The target was an acyl carrier protein from an uncultured Treponema sp.

Target sequence: MEEKVLEILKSVLEDDSVNTETSQENNSNWDSLRQLNLVVELESEFGVAFEPDEMSSMTSVSKIIELLNSKTTIKCIKGAQIS

Starting nanobody, numbered sequentially along the chain: QVQLQESGGGLVQAGGSLRLSCAASGRTFNLLIMGWFRQAPGKEREFVAAVVWSNGRTYNADSVKGRFTISRDNAKNTVSLQMNSLKPEDTAVYYCAALARKEKPYATDEYWGQGTQVTVSS

Predicted structure:
Amino acid sequence: MEEKVLEILKSVLEDDSVNTETSQENNSNWDSLRQLNLVVELESEFGVAFEPDEMSSMTSVSKIIELLNSKTTIKCIKGAQIS
Amino acid sequence: QVQLQESGGGLVQAGGSLRLSCAASGRTFNLLIMGWFRQAPGKEREFVAAVVWSNGRTYNADSVKGRFTISRDNAKNTVSLQMNSLKPEDTAVYYCAALARKEKPYATDEYWGQGTQVTVSS
């Protein structure tokens, strides 16, 4: 998951130096247009849909990975902890 | 290539409404996102609203939420922005923008219109 997220963000931000510490605050290429672009690409790649509140929180690589983990793995087949 | 043409701007009193349109032409089969940005004098360009072309999902900036509605017409490759309850602070040049997918994974080209002036008088 992490590797694919980085691949997507490097392409969207046109910046091969993107890593898990990259955020809107420390990457000037990460503007509103690129934010929308990465949201759409992440939705397509991982088969998820982000809510508006979630999109607003997707402001760093670490937040994006955290959010994707909650949407793709929290639905484990056991189901006891999933709402 | 994609060409974008805005229309519908103008002068309106506060509390009034305007409807902007943006038509995309050229190689439009790869459209991913179309939307609107605006730039007031002396300010940075700011996001207003966008729609995802394939599924019609829309996004709005908090500053226009509830007042502006973006919509699309896939048959005409047109996006429209209905602006209601206009305020003087909405005065800006409004730019249509589009992202189109390239063949490389996750790569896009971005396209911008020439801009249309919206002026809201108090």
């Amino acid at each position: 998951m992490e590797e694919k997220v980085l691949e997507i963000l490097k392409s969207v931000l046109e910046d091969d130096s993107v890593n898990t510490e990259t955020s809107q605050e420390n990457n000037s290429n990460w503007d509103s247009l690129r934010q929308l672009n990465l949201v759409v690409e992440l939705e397509s790649e991982f088969g998820v849909a982000f809510e508006p509140d979630e999109m607003s929180s997707m402001t760093s690589v670490s937040k994006i990975i955290e959010l994707l983990n909650s949407k793709t793995t929290i639905k484990c087949i056991k189901g006891a902890q999933i709402s | 290539q994609v060409q974008l043409q805005e229309s519908g701007g103008g002068l309106v009193q506060a509390g009034g409404s305007l409807r902007l349109s943006c038509a995309a032409s050229g190689r439009t089969f790869n459209l991913l996102i179309m939307g609107w940005f605006r730039q007031a004098p002396g300010k940075e360009r700011e996001f207003v609203a966008a729609v995802v072309w394939s599924n019609g999902r829309t996004y709005n900036a908090d500053s226009v939420k509830g007042r502006f509605t973006i919509s699309r017409d896939n048959a005409k490759n047109t996006v429209s922005l209905q602006m209601n309850s206009l305020k003087p602070e909405d005065t800006a040049v409004y730019y249509c923008a589009a992202l189109a997918r390239k063949e490389k994974p996750y790569a896009t080209d971005e396209y911008w219109g020439q801009g249309t002036q919206v002026t809201v008088s108090s």

All structures and binding outcomes here were predicted by computation, not measured.

The first variant, E110A, was a predicted improvement on the starting nanobody. In the binder's CDR3, E110 had rested against target L33 and formed a salt bridge with target R34, whereas alanine only grazed both. Elsewhere, binder A50 and Y59 gained packing against target L36 and E43, respectively. The salt bridge was evidently dispensable, and this variant became the parent sequence.

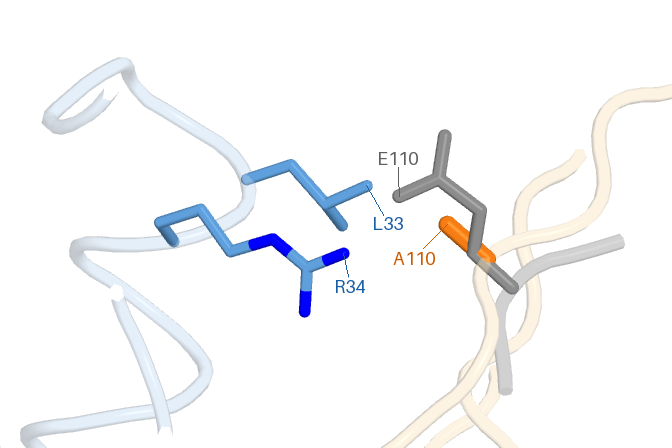
E110A beside target L33 and R34, with the old side chain in gray, the new one in orange and target residues in blue. In every panel, a dashed line is a polar contact in that particular model; the text follows the consensus of the predictions, so the two can differ.

Swapped into the parent sequence, L99G/Y106W impaired predicted binding. Glycine gave up the CDR3 leucine's packing against target L33 and N37. Tryptophan kept the tyrosine's contacts with target E7, I8 and E41, along with a hydrogen bond to E45. The lost leucine packing seemed the likelier cause, although the substitutions were not separated.

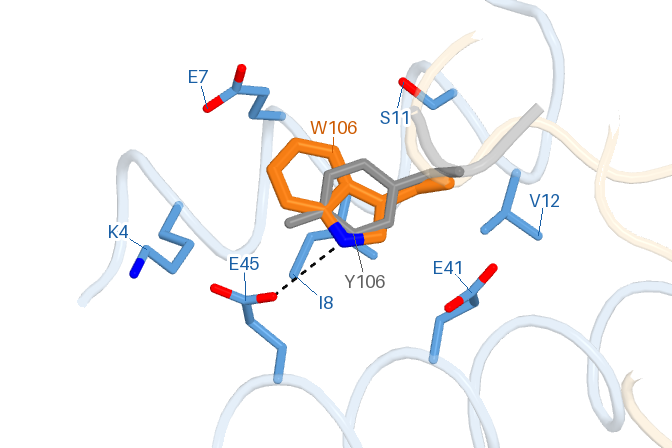
Y106W among target K4, E7, I8, S11, V12, E41 and E45.

Modeling suggested that with I33V/Y59R the binder lost affinity. In CDR1, I33 had covered target L36 and V40, but the shorter valine scarcely reached V40. In CDR2, arginine replaced the tyrosine's hydrogen bond to target E43 with a salt bridge and kept M55, but let go of L36, V39 and V40. The charge pair probably could not repay so much lost hydrophobic contact.

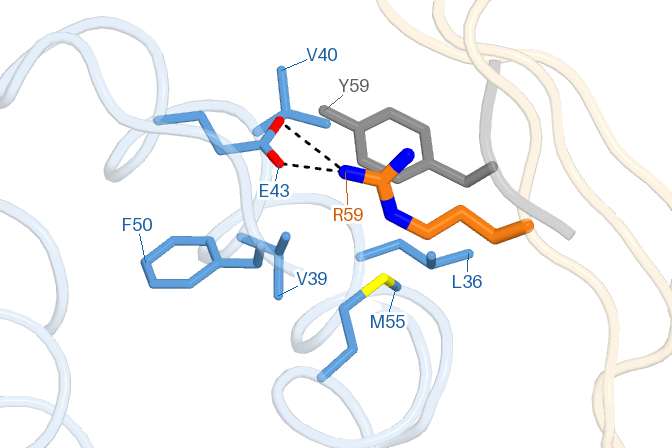
Y59R with target L36, V39, V40, E43, F50 and M55.

For L32H/V52R, the prediction was an improvement on the parent sequence. Binder L32 in CDR1 had only skimmed the target, while histidine hydrogen-bonded to target N37 and E41. In CDR2, arginine preserved the valine's packing on target V40 and reached S44 with a hydrogen bond. Both substitutions supplied partners for polar groups, so either could have helped, and both were carried forward.

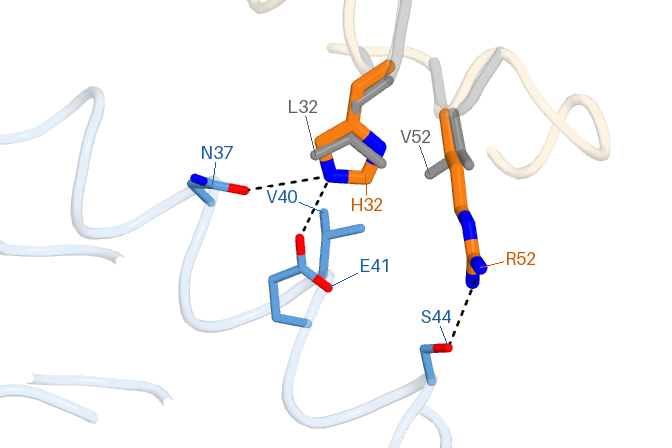
L32H and V52R facing target N37, V40, E41 and S44.

Introducing K104R left predicted binding about the same. The CDR3 lysine had made no lasting contact, whereas arginine packed against and hydrogen-bonded to target S11 and formed a salt bridge with D16. Other contacts came and went, including a lost one between binder Y106 and target E7. The new interactions brought no clear net benefit, and the parent sequence was retained.

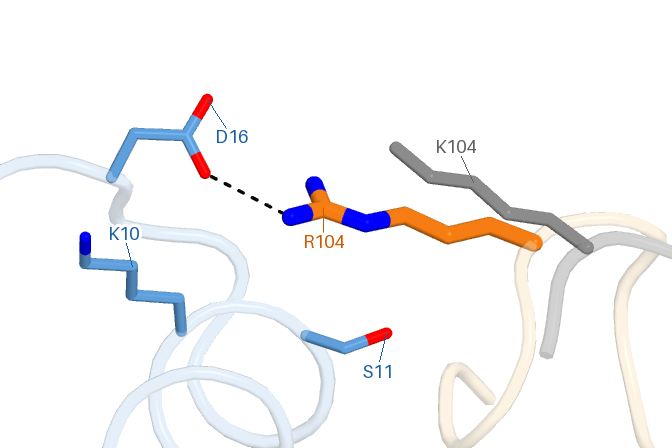
K104R near target K10, S11 and D16.

With R101I/A110M, the modeled binder lost affinity. Isoleucine removed the CDR3 salt bridge from R101 to target E41 and found no stable contact of its own. Methionine packed against target L33 and R34, where alanine had hardly touched. Losing a polar partner for E41 or restoring bulk at binder position 110 could each have been responsible.

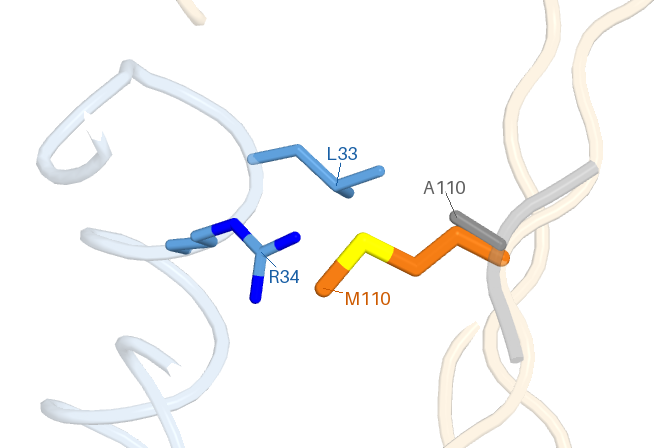
A110M beside target L33 and R34.

R101Y showed essentially no predicted change from the parent sequence. The tyrosine hydrogen-bonded to target E41 in place of the salt bridge, suggesting that a neutral donor could serve here about as well as a positive charge. It was not carried forward.

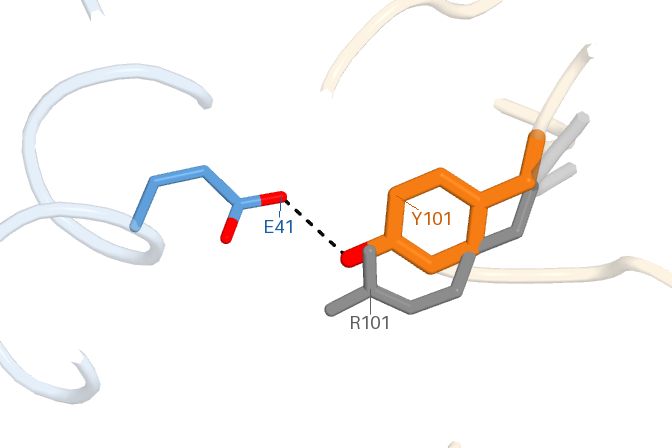
R101Y next to target E41.

Placed in the parent sequence, R57P/A97D weakened predicted binding. Binder R57 in CDR2 had made a salt bridge with target E43 and a hydrogen bond to the backbone of target F50. Proline, which has no donor, made neither, although binder R52 picked up E43 while releasing S44. The aspartate in CDR3 sat loosely near target L33 and L36, likely poor surroundings for a charge.

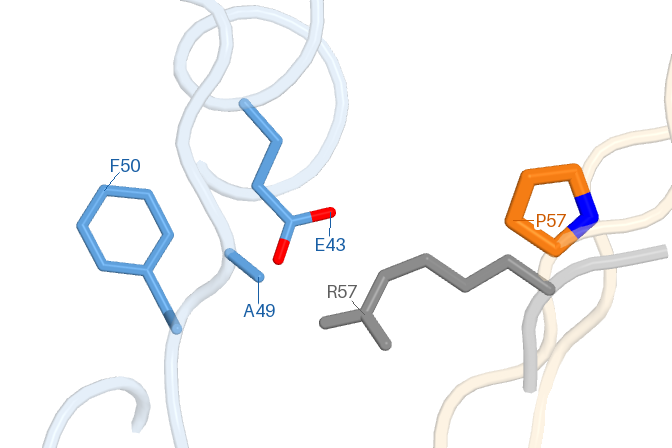
R57P with target E43, A49 and F50.

Modeling indicated that I33M/Y106F cost the binder affinity. Methionine touched target L36 as well as V40, extending the isoleucine's contact in this parent sequence. Phenylalanine held on to target I8 and E41 but lost E7, S11 and, lacking a hydroxyl, the hydrogen bond to E45. That pointed toward the tyrosine's importance, though a cost from the flexible methionine could not be excluded.

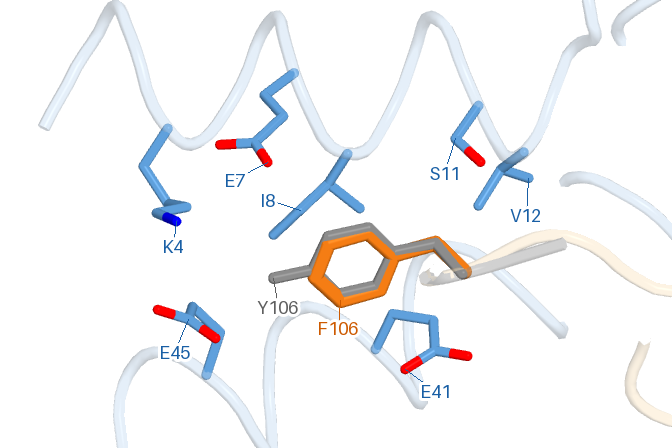
Y106F among target K4, E7, I8, S11, V12, E41 and E45.

A50S/R52S was a predicted regression from the parent sequence. Serine at CDR2 position 50 still met target L36, but brought a hydroxyl to a hydrophobic contact. Serine at binder position 52 was too short to keep the arginine's packing on target V40 or its hydrogen bond to S44. Both changes plausibly suited this surface less well.

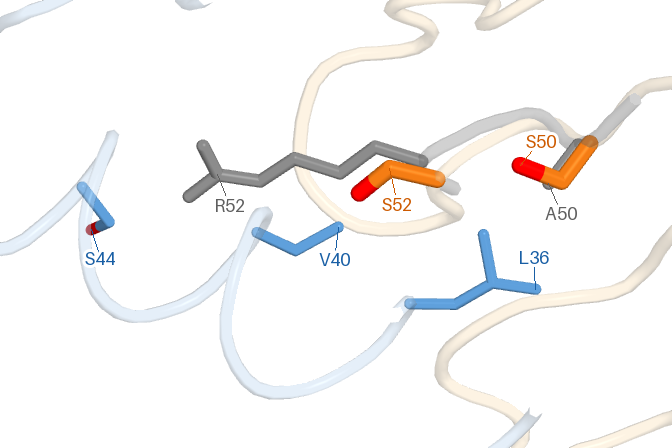
A50S and R52S facing target L36, V40 and S44.

Substituted into the parent sequence, A110G boosted predicted binding and was carried forward. Like alanine, glycine only brushed target L33, so direct contact did not explain the gain. Elsewhere, binder K102 gained a salt bridge with target E14 and the backbone of binder Y106 a hydrogen bond to target N37, while a few other contacts lapsed. Glycine may have let CDR3 settle differently.

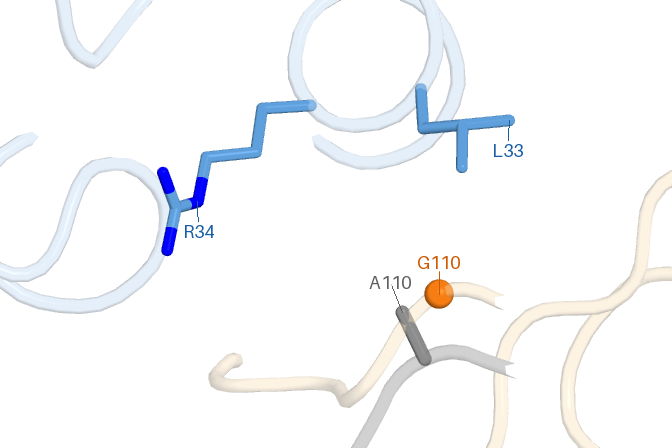
A110G beside target L33 and R34.

Upon L99Y, the binder lost affinity in the model. Tyrosine kept the leucine's packing on target L33 and N37, added L36 and hydrogen-bonded to the backbone of L33. However, binder I33 and framework F37 lost contact with target L36, and binder H32 lost its hydrogen bond to target N37. The larger ring may have crowded its neighbors out.

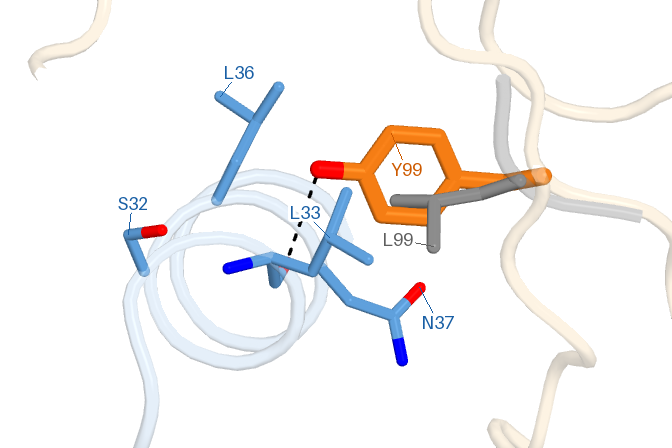
L99Y with target S32, L33, L36 and N37.

A100V/K104R gave a predicted improvement and became the parent sequence. Neither alanine nor valine at CDR3 position 100 held a contact with the target. Arginine, replacing a lysine that only grazed the surface, again engaged target S11 and D16. Since K104R alone had been neutral earlier, the gain might have come from valine shaping the loop, from the pairing, or from the G110 background.

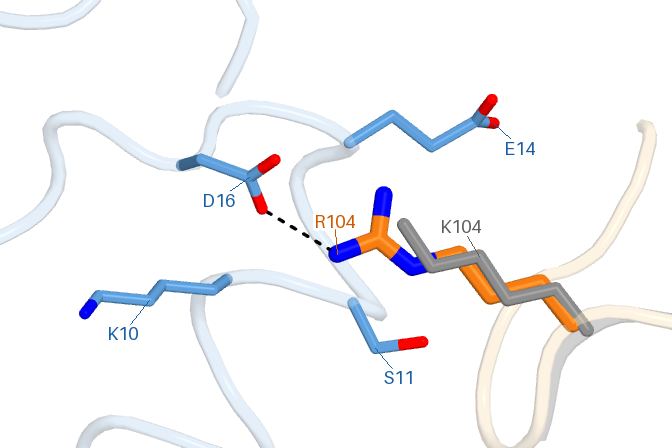
K104R near target K10, S11, E14 and D16.

Adding A50I/R101H to the parent sequence impaired predicted binding. Isoleucine contacted target L36 just as alanine had, but binder I33 lost its hold on that residue, possibly through crowding. Histidine hardly reached target E41, leaving the arginine's salt bridge without the kind of replacement tyrosine had offered. Either substitution could have contributed.

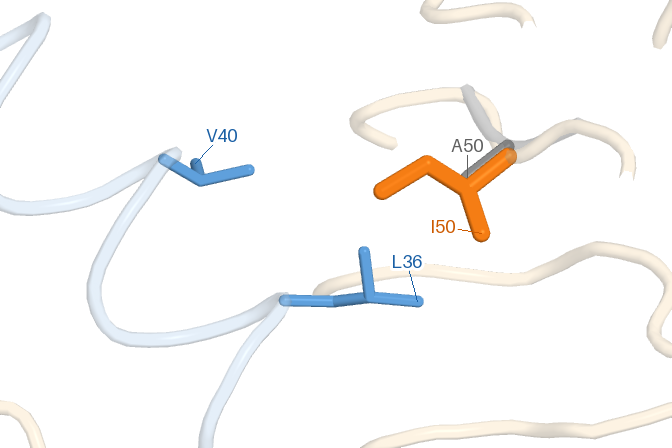
A50I beside target L36 and V40.

Modeling suggested that with Y106V the binder suffered a large loss of affinity. Valine retained packing on target S11 and E41 and the backbone hydrogen bond to N37, but reached neither I8 nor E45. Binder R104 also lost its hydrogen bond to target S11. This single substitution implied that the tyrosine's long ring and hydroxyl anchored this part of CDR3.

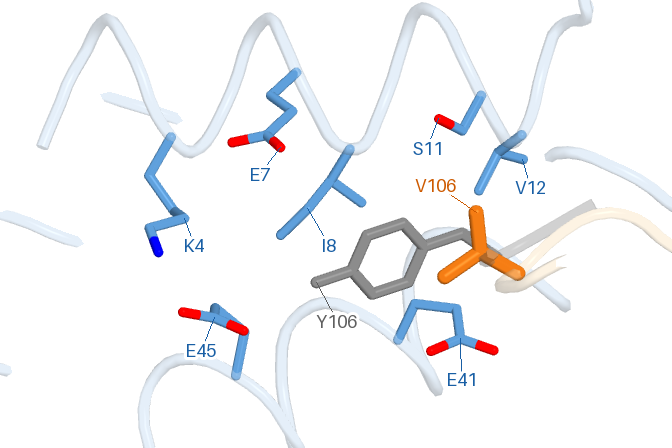
Y106V among target K4, E7, I8, S11, V12, E41 and E45.

A107G was predicted to fall short of the parent sequence. The CDR3 alanine had packed against target E14, while glycine lost that contact and only skimmed S11. Binder R57 regained its hydrogen bond to the backbone of target F50, but this apparently did not offset the missing methyl group or a looser loop.

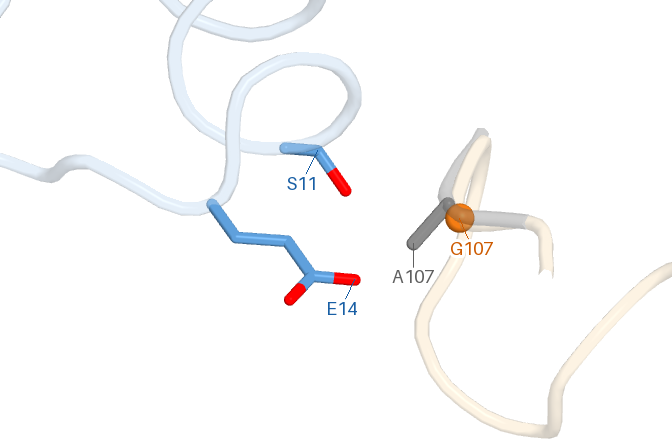
A107G near target S11 and E14.

The best design carried L32H/V52R/A100V/K104R/E110G and was predicted, with a confidently modeled interface, to bind far better than the starting nanobody.

Final sequence: QVQLQESGGGLVQAGGSLRLSCAASGRTFNLHIMGWFRQAPGKEREFVAAVRWSNGRTYNADSVKGRFTISRDNAKNTVSLQMNSLKPEDTAVYYCAALVRKERPYATDGYWGQGTQVTVSS

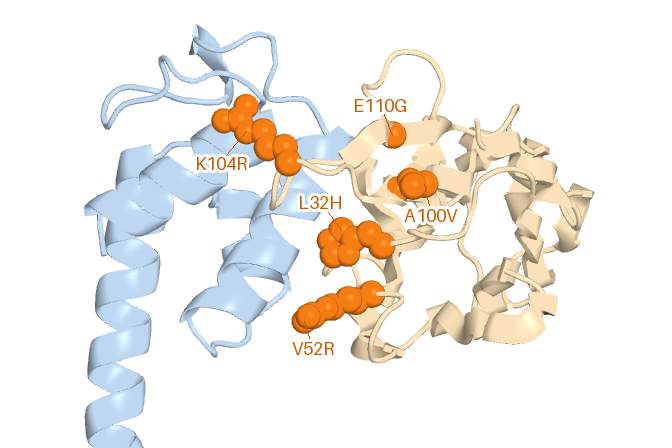
The final complex, with the target in pale blue, the binder in pale orange and side chains that differ from the start as orange spheres.

Overall, the predictions favored a binder that covered the target's hydrophobic L33, L36, V40 and M55 with closely fitting side chains. Binder I33, A50, Y59 and L99 did this, supported by framework F37, F47 and W112. The clearest single requirement was at binder position 106, where tyrosine both packed on target I8 and hydrogen-bonded to E45.

Around that core, the predictions favored donors and positive charges that could reach the target's polar and acidic groups: binder H32 for target N37 and E41, R52 for S44, R57 for E43, and arginine or tyrosine at 101 for E41. Binder R104, facing target S11 and D16, was favored only together with V100. Glycine did best at binder position 110, while 107 preferred alanine.

The predictions argued against shortening binder Y106, enlarging L99 to tyrosine and, less certainly because the evidence came from paired substitutions, thinning the hydrophobic cover or leaving target E41 and E43 without their partners at binder positions 101 and 57. An added contact was not enough in itself, particularly when it came at a neighbor's expense.